Substitutions in a nanobody against a Ruminobacter ATP-binding protein

The target is an ATP-binding protein from Ruminobacter, possibly a single domain of it: MQFEQNFTNEKDSIDKIHDFIEQHCIECSVDSAKTVKINICADEIISNIVHYSKAHLISVKVSCGSNAMVVISFTDDGIPFNPLLETKEVDTSMPPEERGIGGLGVFLVKKMMKEVSYSRESNTNIFTIAI

The starting nanobody, numbered sequentially along the chain, is: DVQLVESGGGLVQPGGSLRLSCAASESISSIRMLAWYRQGPGEQRELVAVITGLGGTLYADSVKGRFTISRDNAKNMVYLLMSNLRPEDTAVYYCNRLRYGPWGQGTQVTVSS

In silico complex, binder last:
Amino acid sequence: MQFEQNFTNEKDSIDKIHDFIEQHCIECSVDSAKTVKINICADEIISNIVHYSKAHLISVKVSCGSNAMVVISFTDDGIPFNPLLETKEVDTSMPPEERGIGGLGVFLVKKMMKEVSYSRESNTNIFTIAI
Amino acid sequence: DVQLVESGGGLVQPGGSLRLSCAASESISSIRMLAWYRQGPGEQRELVAVITGLGGTLYADSVKGRFTISRDNAKNMVYLLMSNLRPEDTAVYYCNRLRYGPWGQGTQVTVSS
């Protein structure tokens, strides 16, 4: 099964993305703890897209199938940005929303997910997580 | 911006229970991810528990089985029921949307004999 929806960079889009992911994870029989982990990672991924790729359109795809793995893909129309190449330590003297930009978010995603990947295709960034 | 105000902290003996409350200034029904965090003396702020709009929950390993997060959208409240408290649970507890600032004043929980 695959579900895909486009979102713009608007103030309520992250809550709509969380709803989209949660609804379709339920349809895929994903347990609630995995769904929460996916949405925590989505916050990090969307923050990176907004702040670094400067995208205006974000496509989110939820895939589940015969291999029992749930795959979430984030495609954006911004400039090239691979967050997997960031390794800087986080300055904890800053507020969390400022600290979420860059390496700490990727470290958290790698810790929570089985697979994480990035690609650049057809002038889009594609960031993929699996759990 | 919704404002979230923490309360219900206090001094409690080890093994005791406490319920923290988080009151929102406006409706939380559209807020999908709400969380409790804590910060111990000289420590970094850490995620304690998360609750989603559909009731999904996630807990830090250190509190799993002892703490319960809940939300009451009709009352615009988020709760943290803490049981079997330990000295290492001593911290200022904060309620917030996942990964958003600004932070409130928090509510102090002290577990001491």

All structures and effects on binding described here are computed, not measured.

Mutant 1 is M33F/G101E, with the starting nanobody as the reference. Met33 in CDR1 rests against target His18, Asn39 and Ile40, while Gly101 in CDR3 grazes target Glu97. Predicted binding is essentially unchanged, so neither substitution is kept. Phe33 loses Ile40, Glu101 stays peripheral, and the nanobody shifts, loosening the packing of its Arg32.

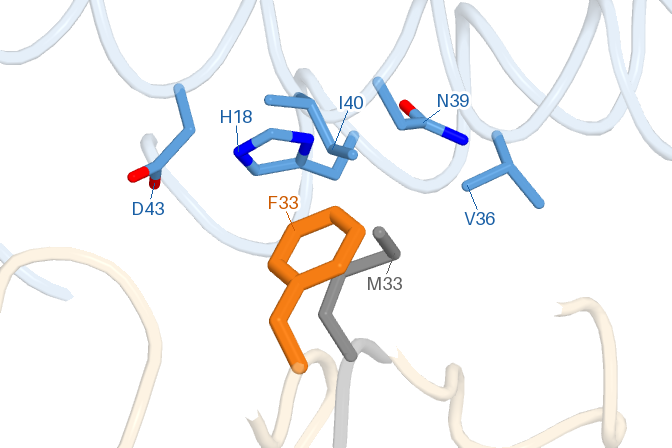
M33F with target His18, Asn39 and Ile40, showing the old side chain in gray, the new one in orange and target residues in blue. Each close-up shows one of several predicted models, with close polar atoms joined by dashes; the text counts only contacts that most of the models share.

Mutant 2 is R32W/R99K. Arg32 in CDR1 lies against target Asp15 and His18 and forms a salt bridge with Asp19; Arg99 in CDR3 pairs with target Glu44. By the model, this mutant is about as likely to bind, and the reference stays. Trp32 hydrogen-bonds to Asp19 and reaches target Glu22, while Lys99 loses its bridge. A gain and a loss may cancel.

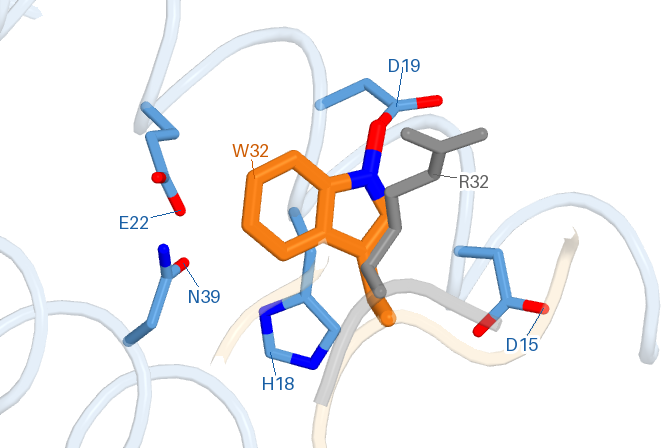
R32W beside target Asp15, His18, Asp19 and Glu22.

Mutant 3, S30Y/R99I, replaces CDR1 Ser30, which skims target Asp15, and the arginine paired with target Glu44. It is predicted to impair binding and is dropped. No reliable bound arrangement emerges. Isoleucine cannot form the salt bridge, a plausible cause, though Tyr30 may contribute.

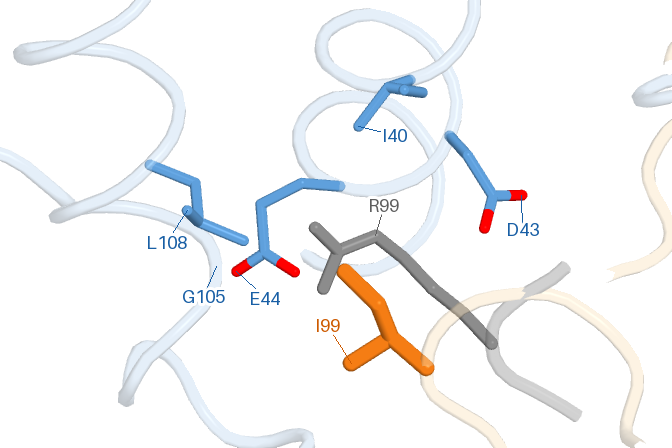
R99I near target Ile40, Asp43 and Glu44.

Mutant 4, S30N/R32K, changes the same serine and the arginine facing target Asp15, His18 and Asp19. Expected affinity holds steady, leaving the reference in place. Asn30 makes no lasting contact, and Lys32 loses His18 but still bridges to Asp19, suggesting that positive charge suffices here.

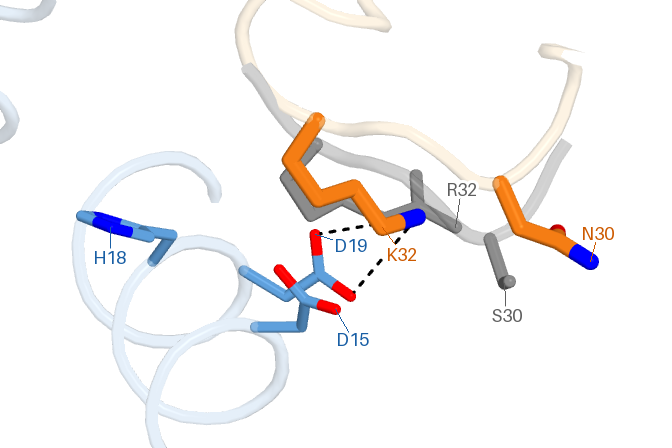
S30N/R32K with target Asp15, His18 and Asp19.

Mutant 5 is T57V/G101K. Thr57 in CDR2 brushes target Ser32, Ala33 and Val36, and binder Gly101 sits near target Glu97. The pair is predicted to be neutral and is not retained. Both new residues make the same faint contacts, probably too marginal to matter.

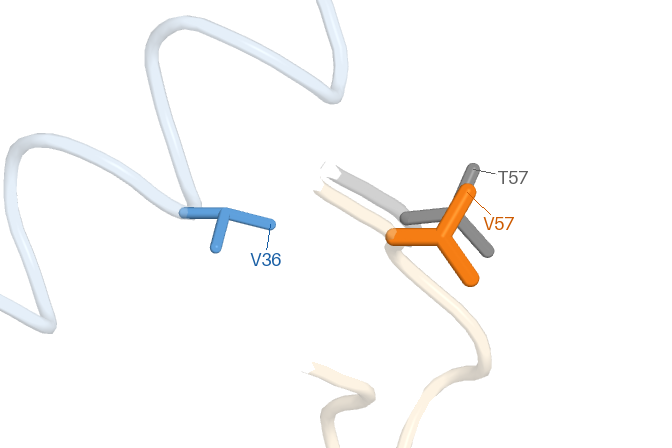
T57V next to target Val36.

Mutant 6, R99Y/Y100V, alters CDR3, where Arg99 pairs with target Glu44 and Tyr100 lightly touches target Ile14 and Glu97. The result is a predicted loss, so the reference stands. The nanobody's placement becomes uncertain. Removing the charge at binder position 99 again looks costly, although a second substitution again clouds the attribution.

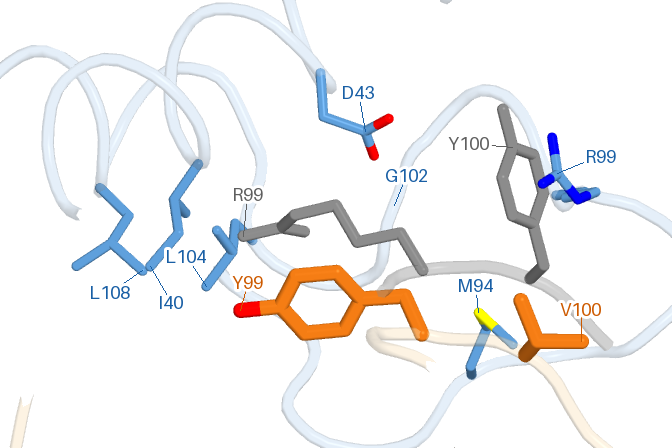
R99Y/Y100V with target Ile40, Asp43 and Leu108.

Mutant 7, T57H/G101K, revisits the binder threonine near target Ser32, Ala33 and Val36 and the glycine near target Glu97. Modelled binding hardly moves, and neither is kept. His57 gains a backbone hydrogen bond to Ser32, evidently with little effect, while Lys101 only grazes target Glu97 and Glu98.

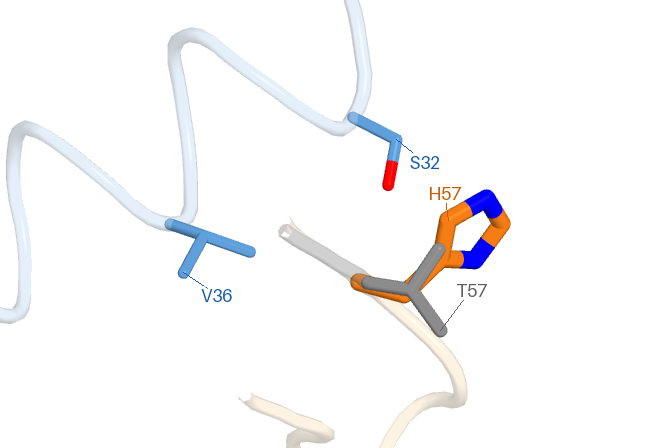
T57H beside target Ser32 and Val36.

Mutant 8 is G56S/G101E. Gly56 in CDR2 makes glancing contact with target Glu22, Ser32 and Val36, as binder Gly101 does with target Glu97. The pair is predicted to improve binding and becomes the reference. Ser56 hydrogen-bonds to Glu22 and rests on target Thr35. The nanobody resettles, bringing its Thr52 against Glu22, its Leu54 against target Ile26, and its Thr57 into a main-chain hydrogen bond with target Ala33. Glu101 has no stable contact, so the new interactions centre on CDR2, though serine is not tested alone.

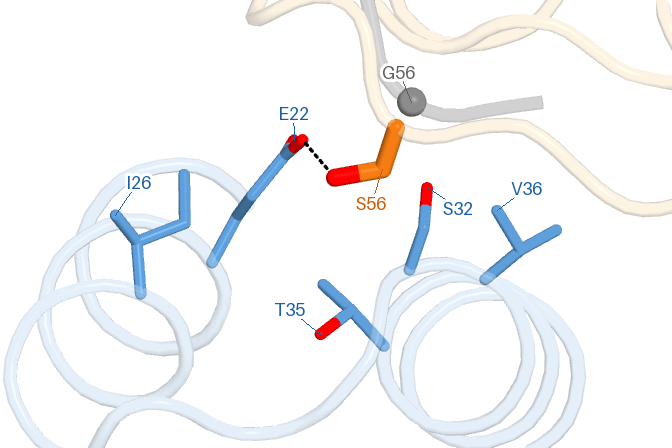
G56S among target Glu22, Ser32, Thr35 and Val36.

Mutant 9 is M33Y/L54N. Binder Met33 now touches target Asn39 and Ile40, and Leu54 in CDR2 covers target Glu22 and Ile26. This mutant is far less likely to bind, by the model, and is discarded. There is no dependable complex to inspect. Asparagine may sacrifice nonpolar contact with Ile26, and the tyrosine hydroxyl may be hard to bury.

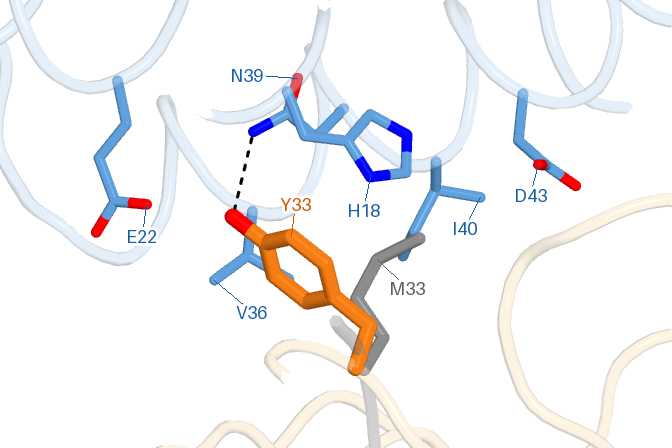
M33Y with target His18, Asn39 and Ile40.

Mutant 10 is R32Q/L98R. Binder Arg32 now pairs with target Asp15 and leans on His18; Leu98 in CDR3 sits on target Ile40. The pair is expected to reduce affinity and is dropped. Gln32 touches target His18 and Asp19, while Arg98 leaves Ile40 and takes over the Asp15 bridge. The nanobody shifts, losing the Thr35 contact and Ala33 hydrogen bond on the target. Relocating the charge apparently does not repay these losses.

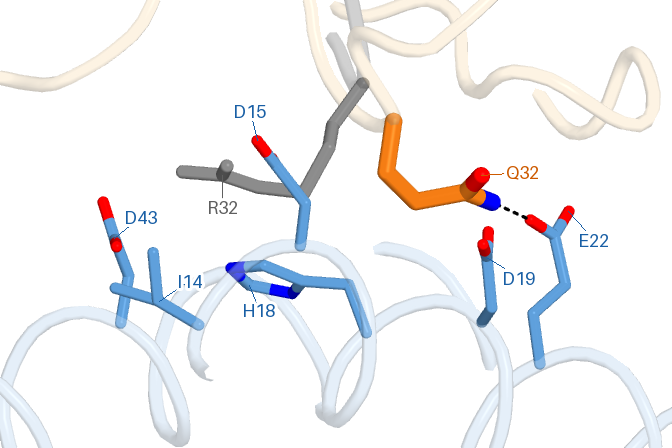
R32Q near target Asp15, His18 and Asp19.

Mutant 11, T52I/L54V, changes CDR2, where Thr52 hydrogen-bonds to target Glu22 and Leu54 contacts target Glu22 and Ile26. A large predicted loss leaves the reference unchanged. No clear binding geometry is found, but isoleucine lacks the hydroxyl for Glu22, and valine may be too short to reach Ile26.

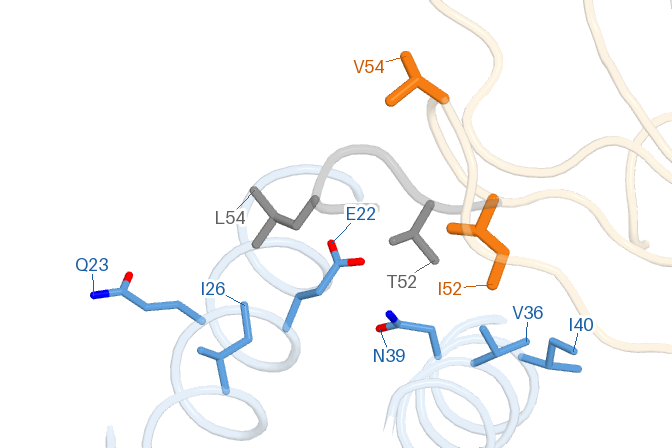
T52I/L54V with target Glu22, Ile26 and Val36.

Mutant 12, S56G/L98F, removes the binder serine that engages target Glu22 and Thr35 and enlarges the leucine on target Ile40. It is predicted to impair binding and is set aside. Phe98 still meets Ile40, but Gly56 loses the serine's contacts, and the hydrogen bond to target Ala33 disappears. This supports a role for Ser56 without clearing Phe98.

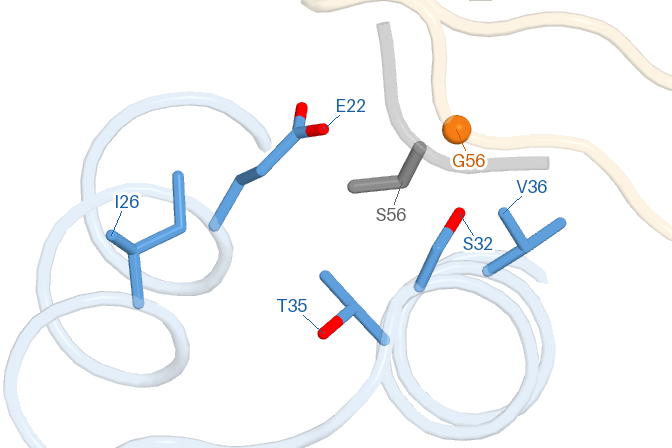
S56G beside target Glu22, Thr35 and Val36.

Mutant 13 is M33F/L54M, replacing the binder methionine on target Asn39 and Ile40 and the leucine on target Glu22 and Ile26. It is expected to enhance affinity and becomes the reference. Both positions keep their partners, with Phe33 adding target Asp43 and Met54 adding target Asp19 and Gln23. Long, flexible methionine may follow the helix better. M33F also appeared in a neutral pair, but in another background, so the credit cannot be divided.

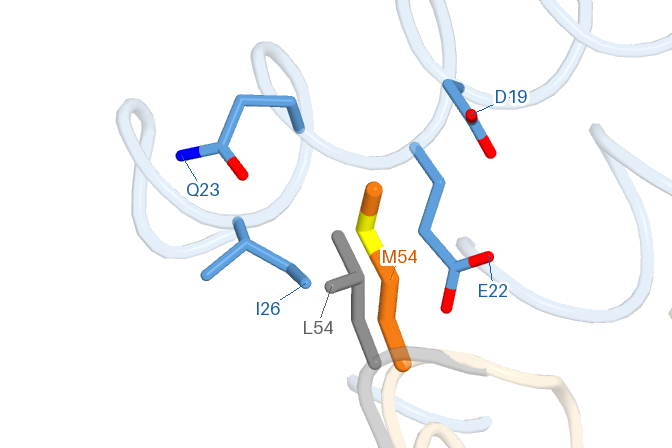
L54M along target Asp19, Glu22, Gln23 and Ile26.

Mutant 14 is S56A/L58K. Binder Ser56 engages target Glu22 and Thr35, while Leu58 in CDR2 lies across target Ala33, Val36 and Lys37. The model makes this mutant less likely to bind, so it is not kept. Ala56 retains Thr35 but loses the hydrogen bond, and Lys58 keeps leucine's neighbours. The missing hydroxyl, repulsion from Lys37, or both could be responsible.

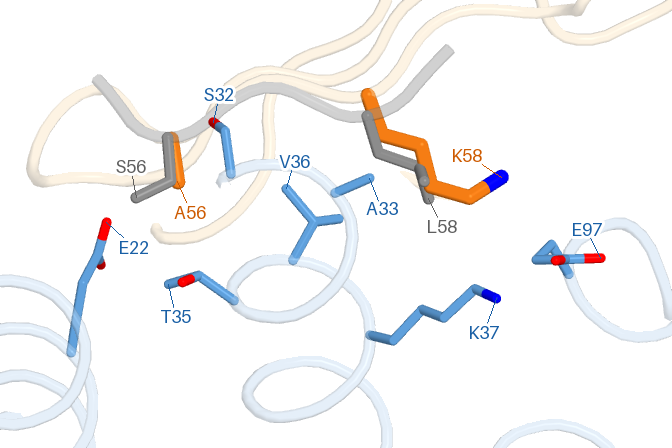
S56A/L58K with target Glu22, Thr35, Val36 and Lys37.

Mutant 15 is R32K/M54K. Binder Arg32 now bridges target Asp15 and Asp43 and touches His18; binder Met54 spans target Asp19, Glu22, Gln23 and Ile26. The pair is expected to reduce affinity sharply and is dropped. The complex cannot be placed reliably. Since Lys32 was tolerated earlier, a charge near Ile26 is suspect, although arginine may matter more in this reference.

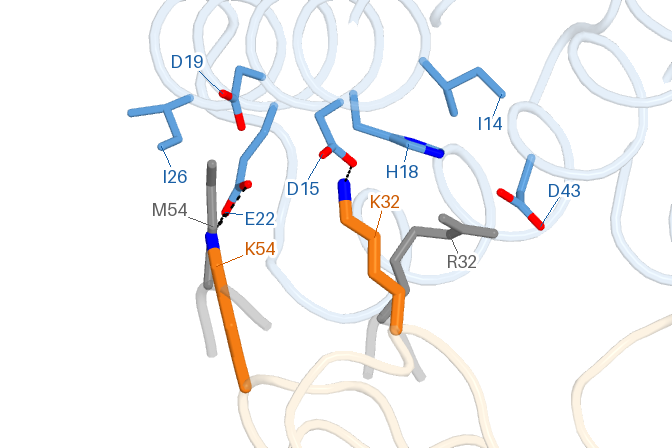
R32K/M54K near target Asp15, Asp19, Glu22 and Ile26.

Mutant 16, G53K/G55D, replaces CDR2 glycines: Gly53 has no consistent contact, and Gly55 skims target Glu22. This is a predicted gain and becomes the reference. Lys53 forms salt bridges with target Asp15 and Asp19, while Asp55 stays peripheral. Binder Arg32 and Phe33 release target Asp43, and Arg32 adds bridges to Asp19 and Glu22. Better charge matching along this acidic helix is a likely reason, though neither substitution is isolated.

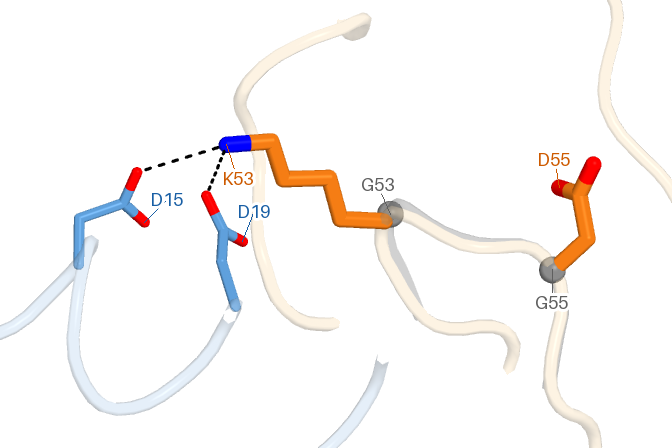
G53K/G55D with target Asp15 and Asp19.

The best design overall carries M33F/G53K/L54M/G55D/G56S/G101E and is far more likely to bind than the starting nanobody, by the model: DVQLVESGGGLVQPGGSLRLSCAASESISSIRFLAWYRQGPGEQRELVAVITKMDSTLYADSVKGRFTISRDNAKNMVYLLMSNLRPEDTAVYYCNRLRYEPWGQGTQVTVSS

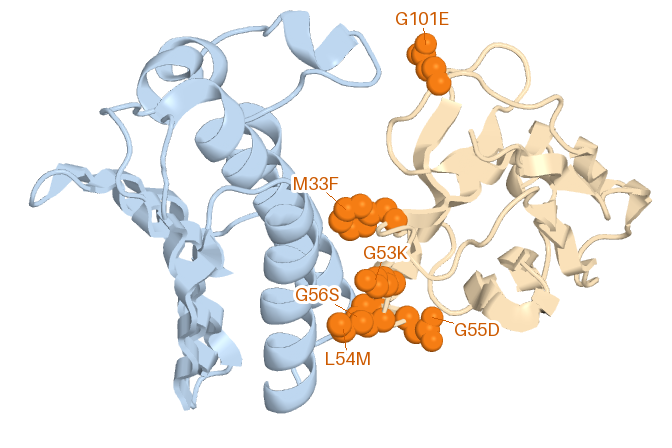
The whole final complex, with the target in pale blue, the binder in pale orange and side chains that differ from the start as orange spheres.

The predictions favor a binder that meets this target's acidic helices with positive charge: Arg32 and Lys53 toward target Asp15 and Asp19, and Arg99 toward target Asp43 and Glu44. They favor small hydroxyl side chains at binder positions 52 and 56, hydrogen-bonded to target Glu22. Nonpolar binder residues complete the interface, with Met54 reaching target Ile26, Phe33 and Leu98 on target Ile40, and Val50 and Leu58 on target Val36. Binder position 57, which bonds through its backbone, and the peripheral position 101 appear tolerant.

Although the evidence comes from paired substitutions, the predictions argue against removing the binder's hydroxyls at 52 and 56, placing uncharged residues at 99, using short or charged side chains at 54, or adding positive charge at 58 or 98.